Design review of a minibinder against a zonadhesin-like protein

The binder covered a largely hydrophobic surface of a zonadhesin-like protein from the sea lamprey, Petromyzon marinus: a valine-rich strand near the end of the target sequence, together with nearby loops. All structures and shifts in binding described here came from computation, and none was measured.

The target sequence, which may be one domain of the protein: MGWEQWNGPTNTENTGPDDDFSRPGFGNYLLLDSEYNNPGTALLLESPALRSSGCLVLSFHYFLYGSAETMAINVYINKAVNGQPVWTVQGNQGEQWILARVMFPESGNVQFAIEGVRGETPESDIAVDSVCISVCEPSGKYEVVVVAVFI

The 73-residue starting binder: GKARIYNYVKISVDEDLSPEEILELLKELFPNYTIIPEKERIENGRKVYTYFLKDKNGQEIDLEVFVIPRENQ

Modelled complex:
Amino acid sequence: MGWEQWNGPTNTENTGPDDDFSRPGFGNYLLLDSEYNNPGTALLLESPALRSSGCLVLSFHYFLYGSAETMAINVYINKAVNGQPVWTVQGNQGEQWILARVMFPESGNVQFAIEGVRGETPESDIAVDSVCISVCEPSGKYEVVVVAVFI
Amino acid sequence: GKARIYNYVKISVDEDLSPEEILELLKELFPNYTIIPEKERIENGRKVYTYFLKDKNGQEIDLEVFVIPRENQ
């Protein structure tokens, strides 16, 4: 139970990707496996607490393919006090990796969280890859990218 | 099962950074952590710096920092 590091096709037919986005055939992705998670289970991937100097963007690729209508991905910033995500997608998005970008266009403390919600049927594998946090408009002699999330 | 998450920072540079410059960038990015340098190593011809990040609640994160040349981005 939990997000798993996976490669290649998922175990459940008609859901999930056949390979990762970043390095097909060579890399791994994070999987919410419907076989090992009960319907309605929500799993979080949380960033460290970070300091924005003006604008940070969370980007990731997601694969949300299957017949479950209630499978979803939600993104939260600073665990919003009203419990509402700042970005969400629900249901089948086709057999494809899709880029998400979620901006925190302010200075200050920030924590991003990606939530996967297992749908009502087994056809609800959820995959994410290439999760990173970077400045929105890189400048100067370097760019810092954080690729650290933990459960 | 527990997920295995790689905790790292990638710094893309036009010119190499000193360990002191890297530490200052990390302090700016992670202001709520005490950052403790641990070690350096060479991996695939690149320096990799290891740090402990400790928050005020006693949680610790092992962090690897890779410094690489800026690529077409």
């Amino acid at each position: 139970m939990g997000w798993e590091q996976w490669n290649g096709p998922t175990n459940t037919e008609n859901t999930g990707p056949d390979d990762d986005f970043s390095r097909p055939g060579f890399g791994n992705y994070l999987l919410l496996d419907s076989e090992y998670n009960n319907p309605g289970t929500a799993l979080l991937l949380e960033s460290p607490a970070l300091r924005s100097s003006g604008c940070l963007v969370l980007s990731f690729h997601y694969f949300l393919y299957g017949s479950a209508e209630t499978m979803a991905i939600n993104v939260y910033i600073n665990k919003a006090v009203n419990g509402q995500p700042v970005w969400t997608v629900q249901g089948n998005q086709g057999e494809q990796w899709i880029l998400a970008r979620v901006m925190f266009p302010e200075s200050g403390n920030v924590q991003f969280a990606i939530e996967g919600v297992r749908g009502e049927t087994p056809e609800s594998d959820i995959a994410v890859d290439s999760v990173c946090i970077s400045v929105c408009e890189p400048s100067g002699k370097y760019e810092v990218v954080v690729v650290a999330v933990f459960i | 099962g527990k997920a295995r998450i790689y905790n790292y920072v990638k710094i893309s540079v036009d010119e190499d950074l000193s360990p002191e410059e890297i530490l200052e960038l990390l302090k700016e990015l992670f202001p709520n952590y005490t950052i403790i340098p641990e070690k350096e190593r060479i991996e695939n011809g690149r320096k990799v710096y290891t740090y402990f990040l400790k928050d005020k609640n006693g949680q610790e994160i092992d962090l690897e920092v890779f410094v690489i040349p800026r690529e077409n981005q």

In the starting model, the binder's first strand ran along the target's Lys141–Phe150 strand, joined to it by backbone hydrogen bonds. The end of the binder's first helix and the following loop covered target Pro48 through Arg51. Each variant was made from the running best, initially this design, and compared with it.

The first change, Lys10→Gln, replaced a first-strand residue whose backbone was hydrogen-bonded to target Val145. The variant ranked about the same and was not kept. It could not be placed reliably on the target, so there were no contacts to interpret.

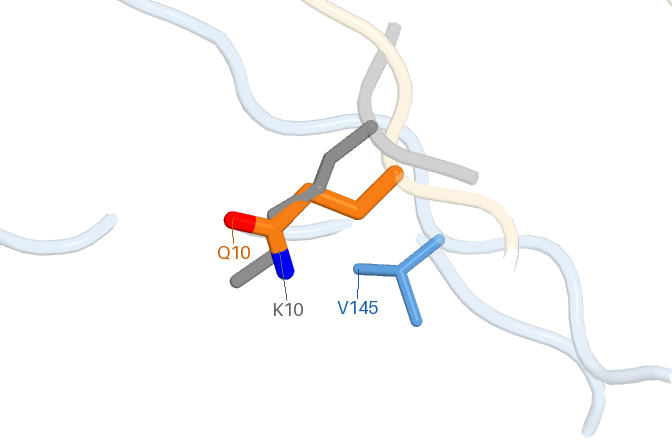
Lys10→Gln beside target Val145, with the old side chain in gray, the new one in orange and the target in blue. In every panel, a dashed line is a polar contact in that particular model; a bond that most other predictions lack is treated as absent in the text.

Ile5→Phe enlarged a first-strand side chain that rested against target Leu30 and Phe150. Predicted binding was essentially unchanged, and Ile5 stayed. The phenylalanine met target Leu45 instead, while binder Leu29 lost contact with target Val146, suggesting an exchange of hydrophobic contacts with no net benefit.

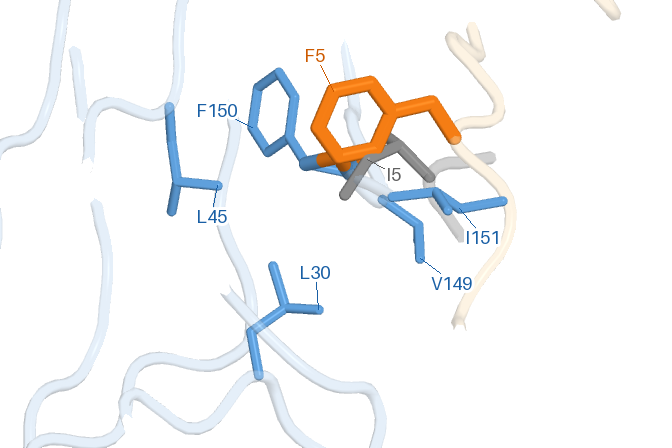
Ile5→Phe with target Leu30, Leu45, Val149, Phe150 and Ile151.

Next door, Tyr6→Leu removed a ring that lay against target Gln5. This variant ranked level with the running best and was set aside. The binder shifted, bringing Leu6 against target Pro48, Val146 and Ala148 and binder Tyr8 against target Val149, but these nonpolar contacts brought no evident advantage.

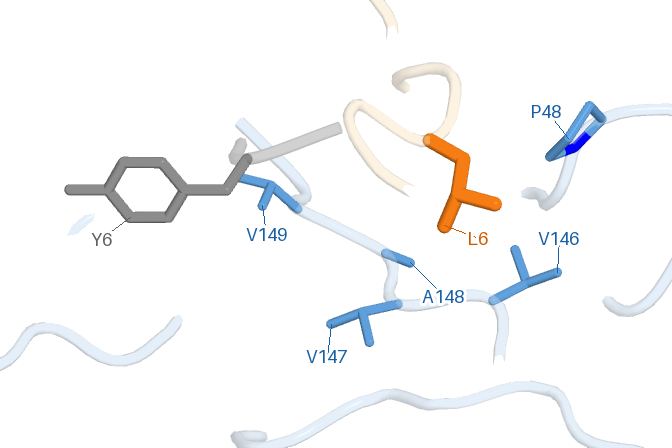
Tyr6→Leu with target Pro48 and Val146 through Val149, the old binder superimposed on the new pose.

Ala3→Leu/Ser12→Leu/Arg70→Tyr altered both ends of the interface. Ala3 had touched target Trp3, Ser12 had paired with the backbone of target Glu143, and Arg70 had hydrogen-bonded to the target backbone at Gly140 and Lys141 while leaning on Tyr142. The variant underperformed in silico and was dropped. Its placement was uncertain; losing the arginine's hydrogen bonds may have hurt, but no change was tested alone.

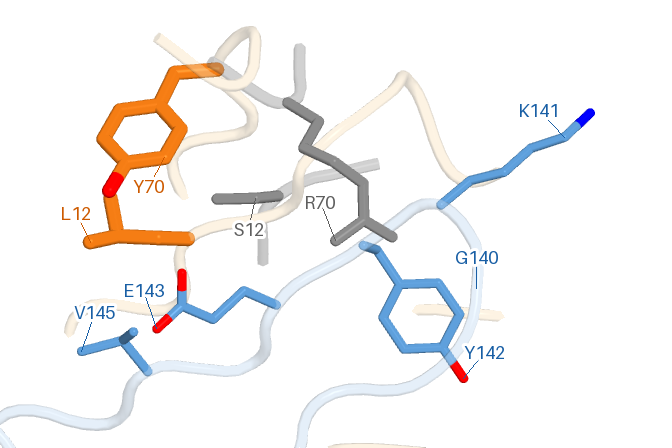
Arg70→Tyr and Ser12→Leu with target Gly140 through Glu143 and Val145.

At the binder's N-terminus, Gly1→Gln added a side chain to a residue that only grazed target Trp3. The modelled interaction was about as strong as before, and the change was not adopted. Glutamine merely brushed target Trp3 and Glu4, probably too peripheral a contact to matter.

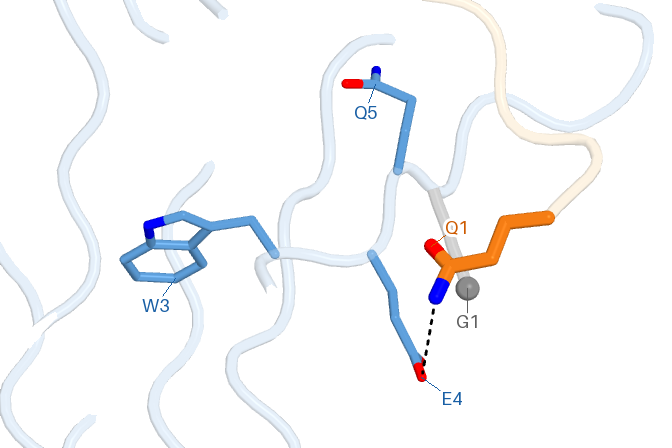
Gly1→Gln with target Trp3, Glu4 and Gln5, the old binder superimposed on the new pose.

Leu17→Phe/Leu29→Lys/Tyr33→Ile involved the first helix and its flanking loops. Leu17 had no lasting target contact. Leu29 had sat against target Leu50 and Val146 and bonded to the backbone of Arg51, while Tyr33 had covered target Pro48 and Ala49, hydrogen-bonding to the latter's backbone. The combination was predicted to weaken binding and was discarded. No dependable pose emerged. A charge among hydrophobic side chains and the loss of the tyrosine hydroxyl were both plausible costs, but could not be separated.

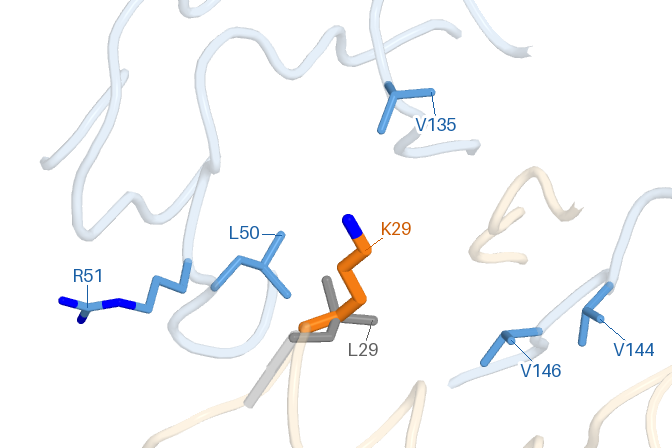
Leu29→Lys with target Leu50, Arg51, Val135, Val144 and Val146.

Asp16→Pro changed a residue in the loop after the first strand that made no consistent contact with the target. The variant was predicted to bind far better and became the running best. Pro16 lay against target Tyr142, and the binder settled into a different pose. Binder Tyr8, Lys10 and Ser12 gave up their backbone bonds to target Val147, Val145 and Glu143. Binder Ile5 gained a backbone bond to target Phe150 and contact with Leu45, and binder Tyr6 reached target Val149.

The first strand now paired with target Val146 and Ala148 and also with a second target strand, at Ile133 and Val135. Proline restricts the backbone and sits well against aromatic rings, so it may have favored this arrangement. The gain probably reflected the whole rearrangement more than the local contact.

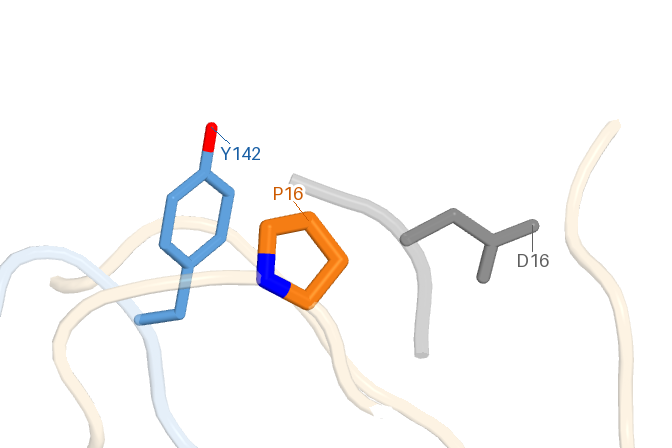
Asp16→Pro beside target Tyr142.

On that background came Val9→Tyr/Glu15→Met/Arg70→Asn. Val9 had paired with the backbone of target Val146, and Glu15 had skimmed target Tyr142. Arg70 had lain across target Pro138, Ser139, Tyr142 and Glu143, with hydrogen bonds to Gly140 and Lys141. The variant ranked far worse and was rejected. Tyr9 kept its backbone bond and reached target Pro48, Leu50, Ile133 and Val146, Met15 stayed marginal, and Asn70 kept its hydrogen bonds but no longer covered target Pro138 and Ser139. Binder Lys10 lost its bond to target Val135 and contact with Glu143, and binder Phe30 left target Val146. The bulky tyrosine may have disturbed the strand pairing, though the shorter residue at position 70 could also have been responsible.

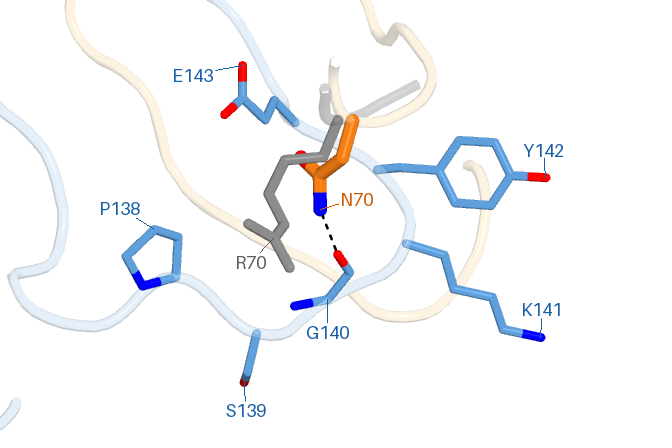
Arg70→Asn with target Pro138 through Glu143.

Ile36→Thr put a polar residue at a second-strand position with no regular target partner. It made no appreciable difference in silico and was not carried forward. The threonine also stayed clear of the target, which likely explained the result, although binder Arg70 picked up a hydrogen bond to the backbone of target Pro138.

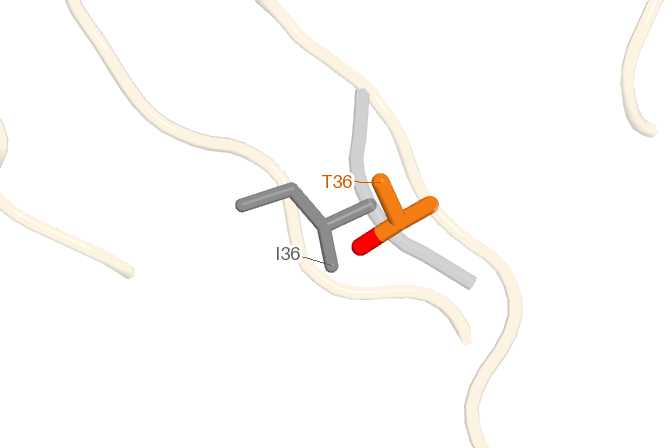
Ile36→Thr, with no target residue near enough to be drawn.

Lys10→Gln was then tried in the Pro16 design, where the lysine lay along target Cys132 and Glu143 and its backbone bonded to Ile133 and Val135. The modelled interaction got much weaker, so Lys10 remained. The binder slid toward its starting arrangement: Gln10 paired with target Val145 and Tyr8 with target Val147, while binder Ile5 and Asn7 lost their bonds to target Phe150 and Ala148. Lysine's long chain and positive charge near Glu143 may have helped hold the newer pairing. A change that had been neutral in one pose was thus costly in another.

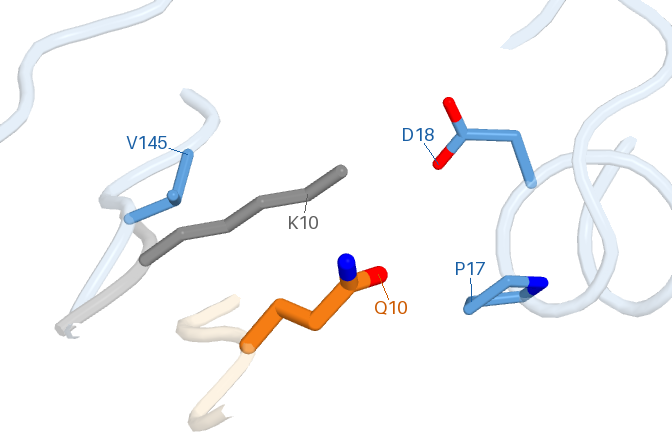
Lys10→Gln with target Pro17, Asp18 and Val145, the old binder superimposed on the new pose.

The next variant was Asn7→Thr/Asp14→Glu/Leu63→Met. Asn7 had bonded to the backbone of target Ala148 and touched Phe150, Asp14 had hovered by target Gly140 through Tyr142, and Leu63, in the fourth strand, had contacted target Val146 and Ala148. It outperformed the running best in silico, and all three changes were carried forward. Thr7 kept the same partners, Glu14 remained peripheral and Met63 touched only Val146. Binder Tyr6 and Val67 gained contacts with target Val147 and Val144, respectively, while binder Leu26 lost Val146. These contacts did not single out a cause.

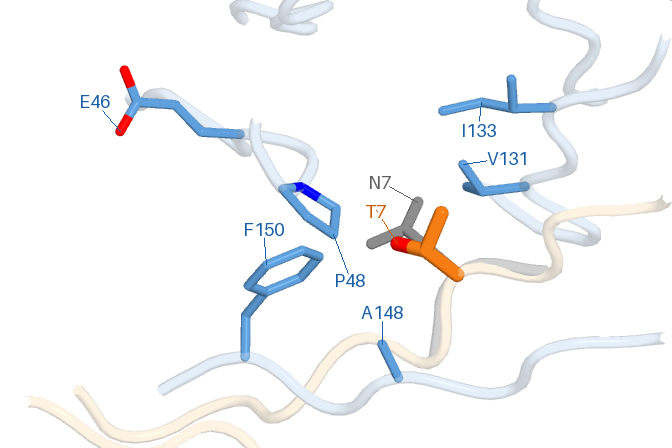
Asn7→Thr with target Glu46, Pro48, Val131, Ile133, Ala148 and Phe150.

Thr7→Ala trimmed the residue that paired with target Ala148 and touched Phe150. The ranking hardly moved, and threonine was retained. Alanine preserved both interactions and also met target Val131. Some nonpolar contacts formed elsewhere, while binder Ser12 lost its hydrogen bond to target Ser139. The threonine hydroxyl therefore seemed dispensable.

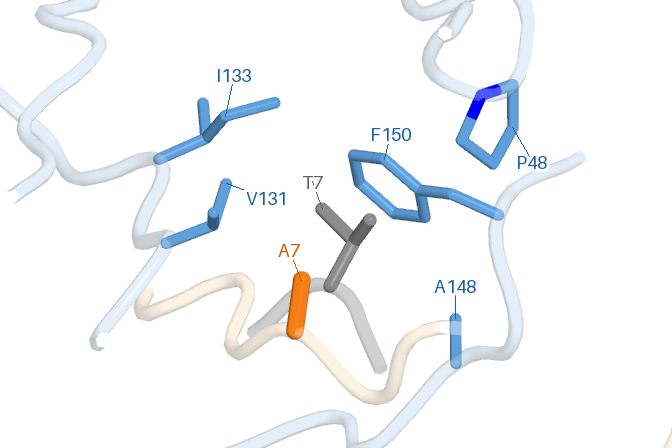
Thr7→Ala with target Pro48, Val131, Ile133, Ala148 and Phe150.

Thr7→Asn restored the original residue at the same site beside target Ala148 and Phe150. This variant was predicted to bind worse and was not kept. Asparagine made only glancing contact with target Val131 and Val146 through Ala148. Its polar amide and low strand propensity probably suited this hydrophobic site poorly. Because the reversal isolated position 7, it suggested that Asn7→Thr had contributed to the earlier gain.

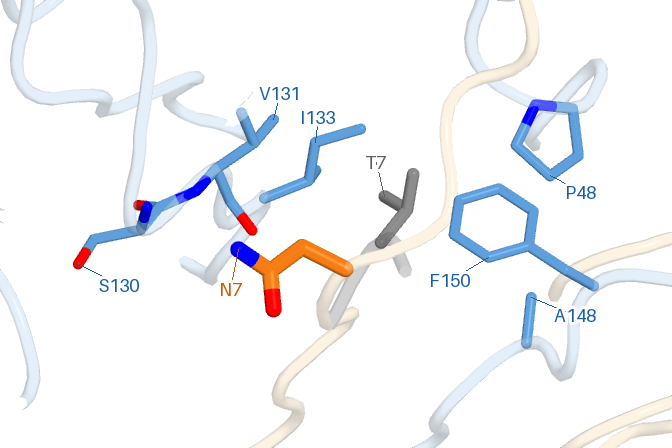
Thr7→Asn with target Pro48, Ser130, Val131, Ile133, Ala148 and Phe150.

Tyr8→Leu/Lys10→Gly/Pro16→Asp combined strand and loop changes. Tyr8 had paired with target Val131 and Ile133 and touched Cys132 and Val147. Lys10 had paired with target Ile133 and Val135 and touched Cys132, Glu143 and Val145, and Pro16 had rested on target Tyr142. The variant underperformed by a wide margin in silico and was dropped. Those backbone bonds survived, Leu8 found similar partners and Asp16 still met Tyr142, but Gly10 had none of the lysine's side-chain contacts. Binder Ile5, Tyr6 and Leu17 also lost hydrophobic contacts. Poorer packing and a more flexible backbone were likely costs, though the blame could not be assigned to one change.

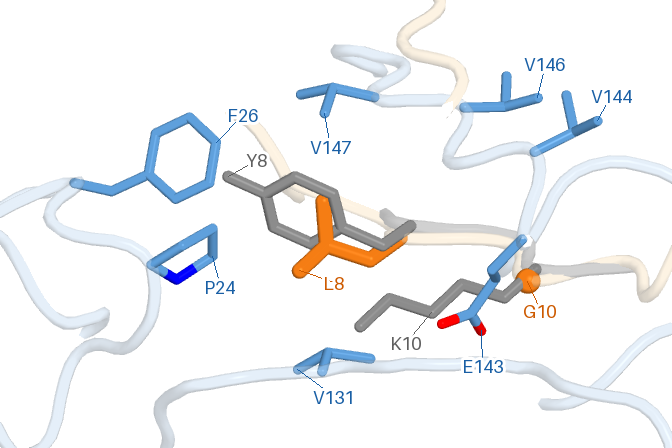
Tyr8→Leu and Lys10→Gly with target residues including Val131, Glu143, Val144, Val146 and Val147.

Lys10→Ile put a branched hydrophobic side chain where lysine had stretched across target Cys132, Glu143 and Val145. It was predicted to weaken binding greatly, and lysine again stayed. The starting pairing returned, with binder Tyr8, Ile10, Ser12 and Glu14 bonded to target Val147, Val145, Glu143 and Lys141. Since glutamine had caused a similar slide, the newer pose seemed to depend on lysine's reach, its charge or both.

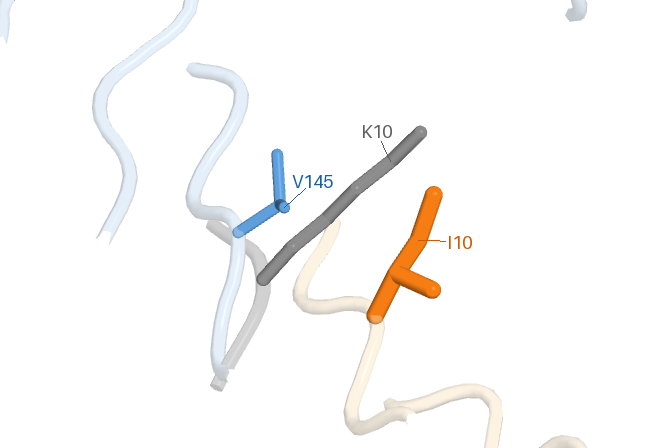
Lys10→Ile beside target Val145, the old binder superimposed on the new pose.

Thr7→Leu placed a larger, nonpolar side chain where threonine had touched target Phe150 and paired with Ala148. The modelled interaction got stronger, and the variant became the running best. Leu7 kept the backbone bond and nestled among target Pro48, Val131, Cys132 and Ile133. Binder Val9, Ile11 and Ile61 gained contacts with target Leu50, Val135 and Ala148, respectively, while binder Tyr6, Lys10 and Phe30 lost theirs with target Val147, Val145 and Val146. Leucine apparently filled a hydrophobic recess for which alanine and threonine were too small and asparagine too polar.

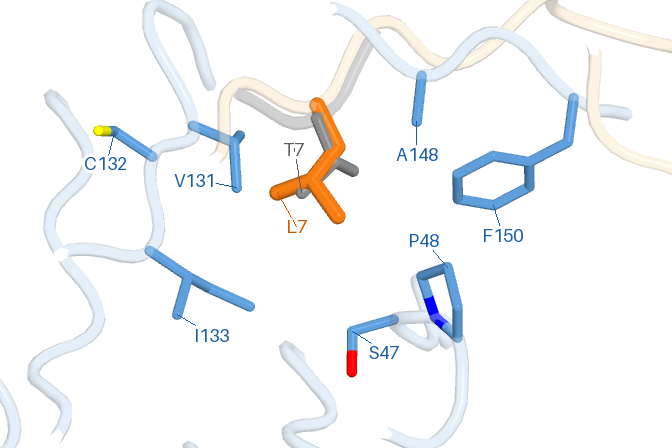
Thr7→Leu with target Ser47, Pro48, Val131 through Ile133, Ala148 and Phe150.

That variant was the best overall. It differed from the start by Asn7→Leu/Asp14→Glu/Asp16→Pro/Leu63→Met, ranked far better than the starting design and had a confidently predicted interface.

Its sequence: GKARIYLYVKISVEEPLSPEEILELLKELFPNYTIIPEKERIENGRKVYTYFLKDKNGQEIDMEVFVIPRENQ

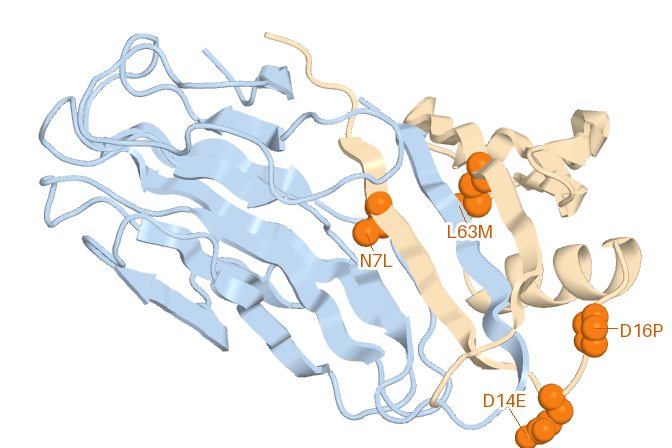
The final complex, with the target in pale blue, the binder in pale orange and the side chains that differ from the start as orange spheres.

Overall, the predictions favored a binder that interlocked with the target's strands. The binder's first strand paired with both target Val131–Val135 and Lys141–Phe150, while binder Asp62, Glu64, Phe66 and Ile68 bonded to the latter strand's other edge. The best-supported side-chain preferences were a sizeable aliphatic residue such as leucine at binder position 7, lysine at 10 beside target Glu143, and proline at 16 against target Tyr142. Glu14 and Met63 were never tested individually.

Around that core, the final model placed nonpolar binder Ile5, Val9, Ile11 and Val13 along the target's hydrophobic surface, binder Leu29, Phe30 and Tyr33 over the target's Pro48–Leu50 loop, and binder Arg70 across target Pro138–Glu143, though the need for each was less certain. The predictions disfavored asparagine at position 7 and, in the interlocked pose, every replacement tried for Lys10. Combinations that put a bulky ring at 9 or a charge at 29, or removed Arg70, also ranked worse. Added hydrophobic contact was favored only when the pairing with both target strands stayed intact.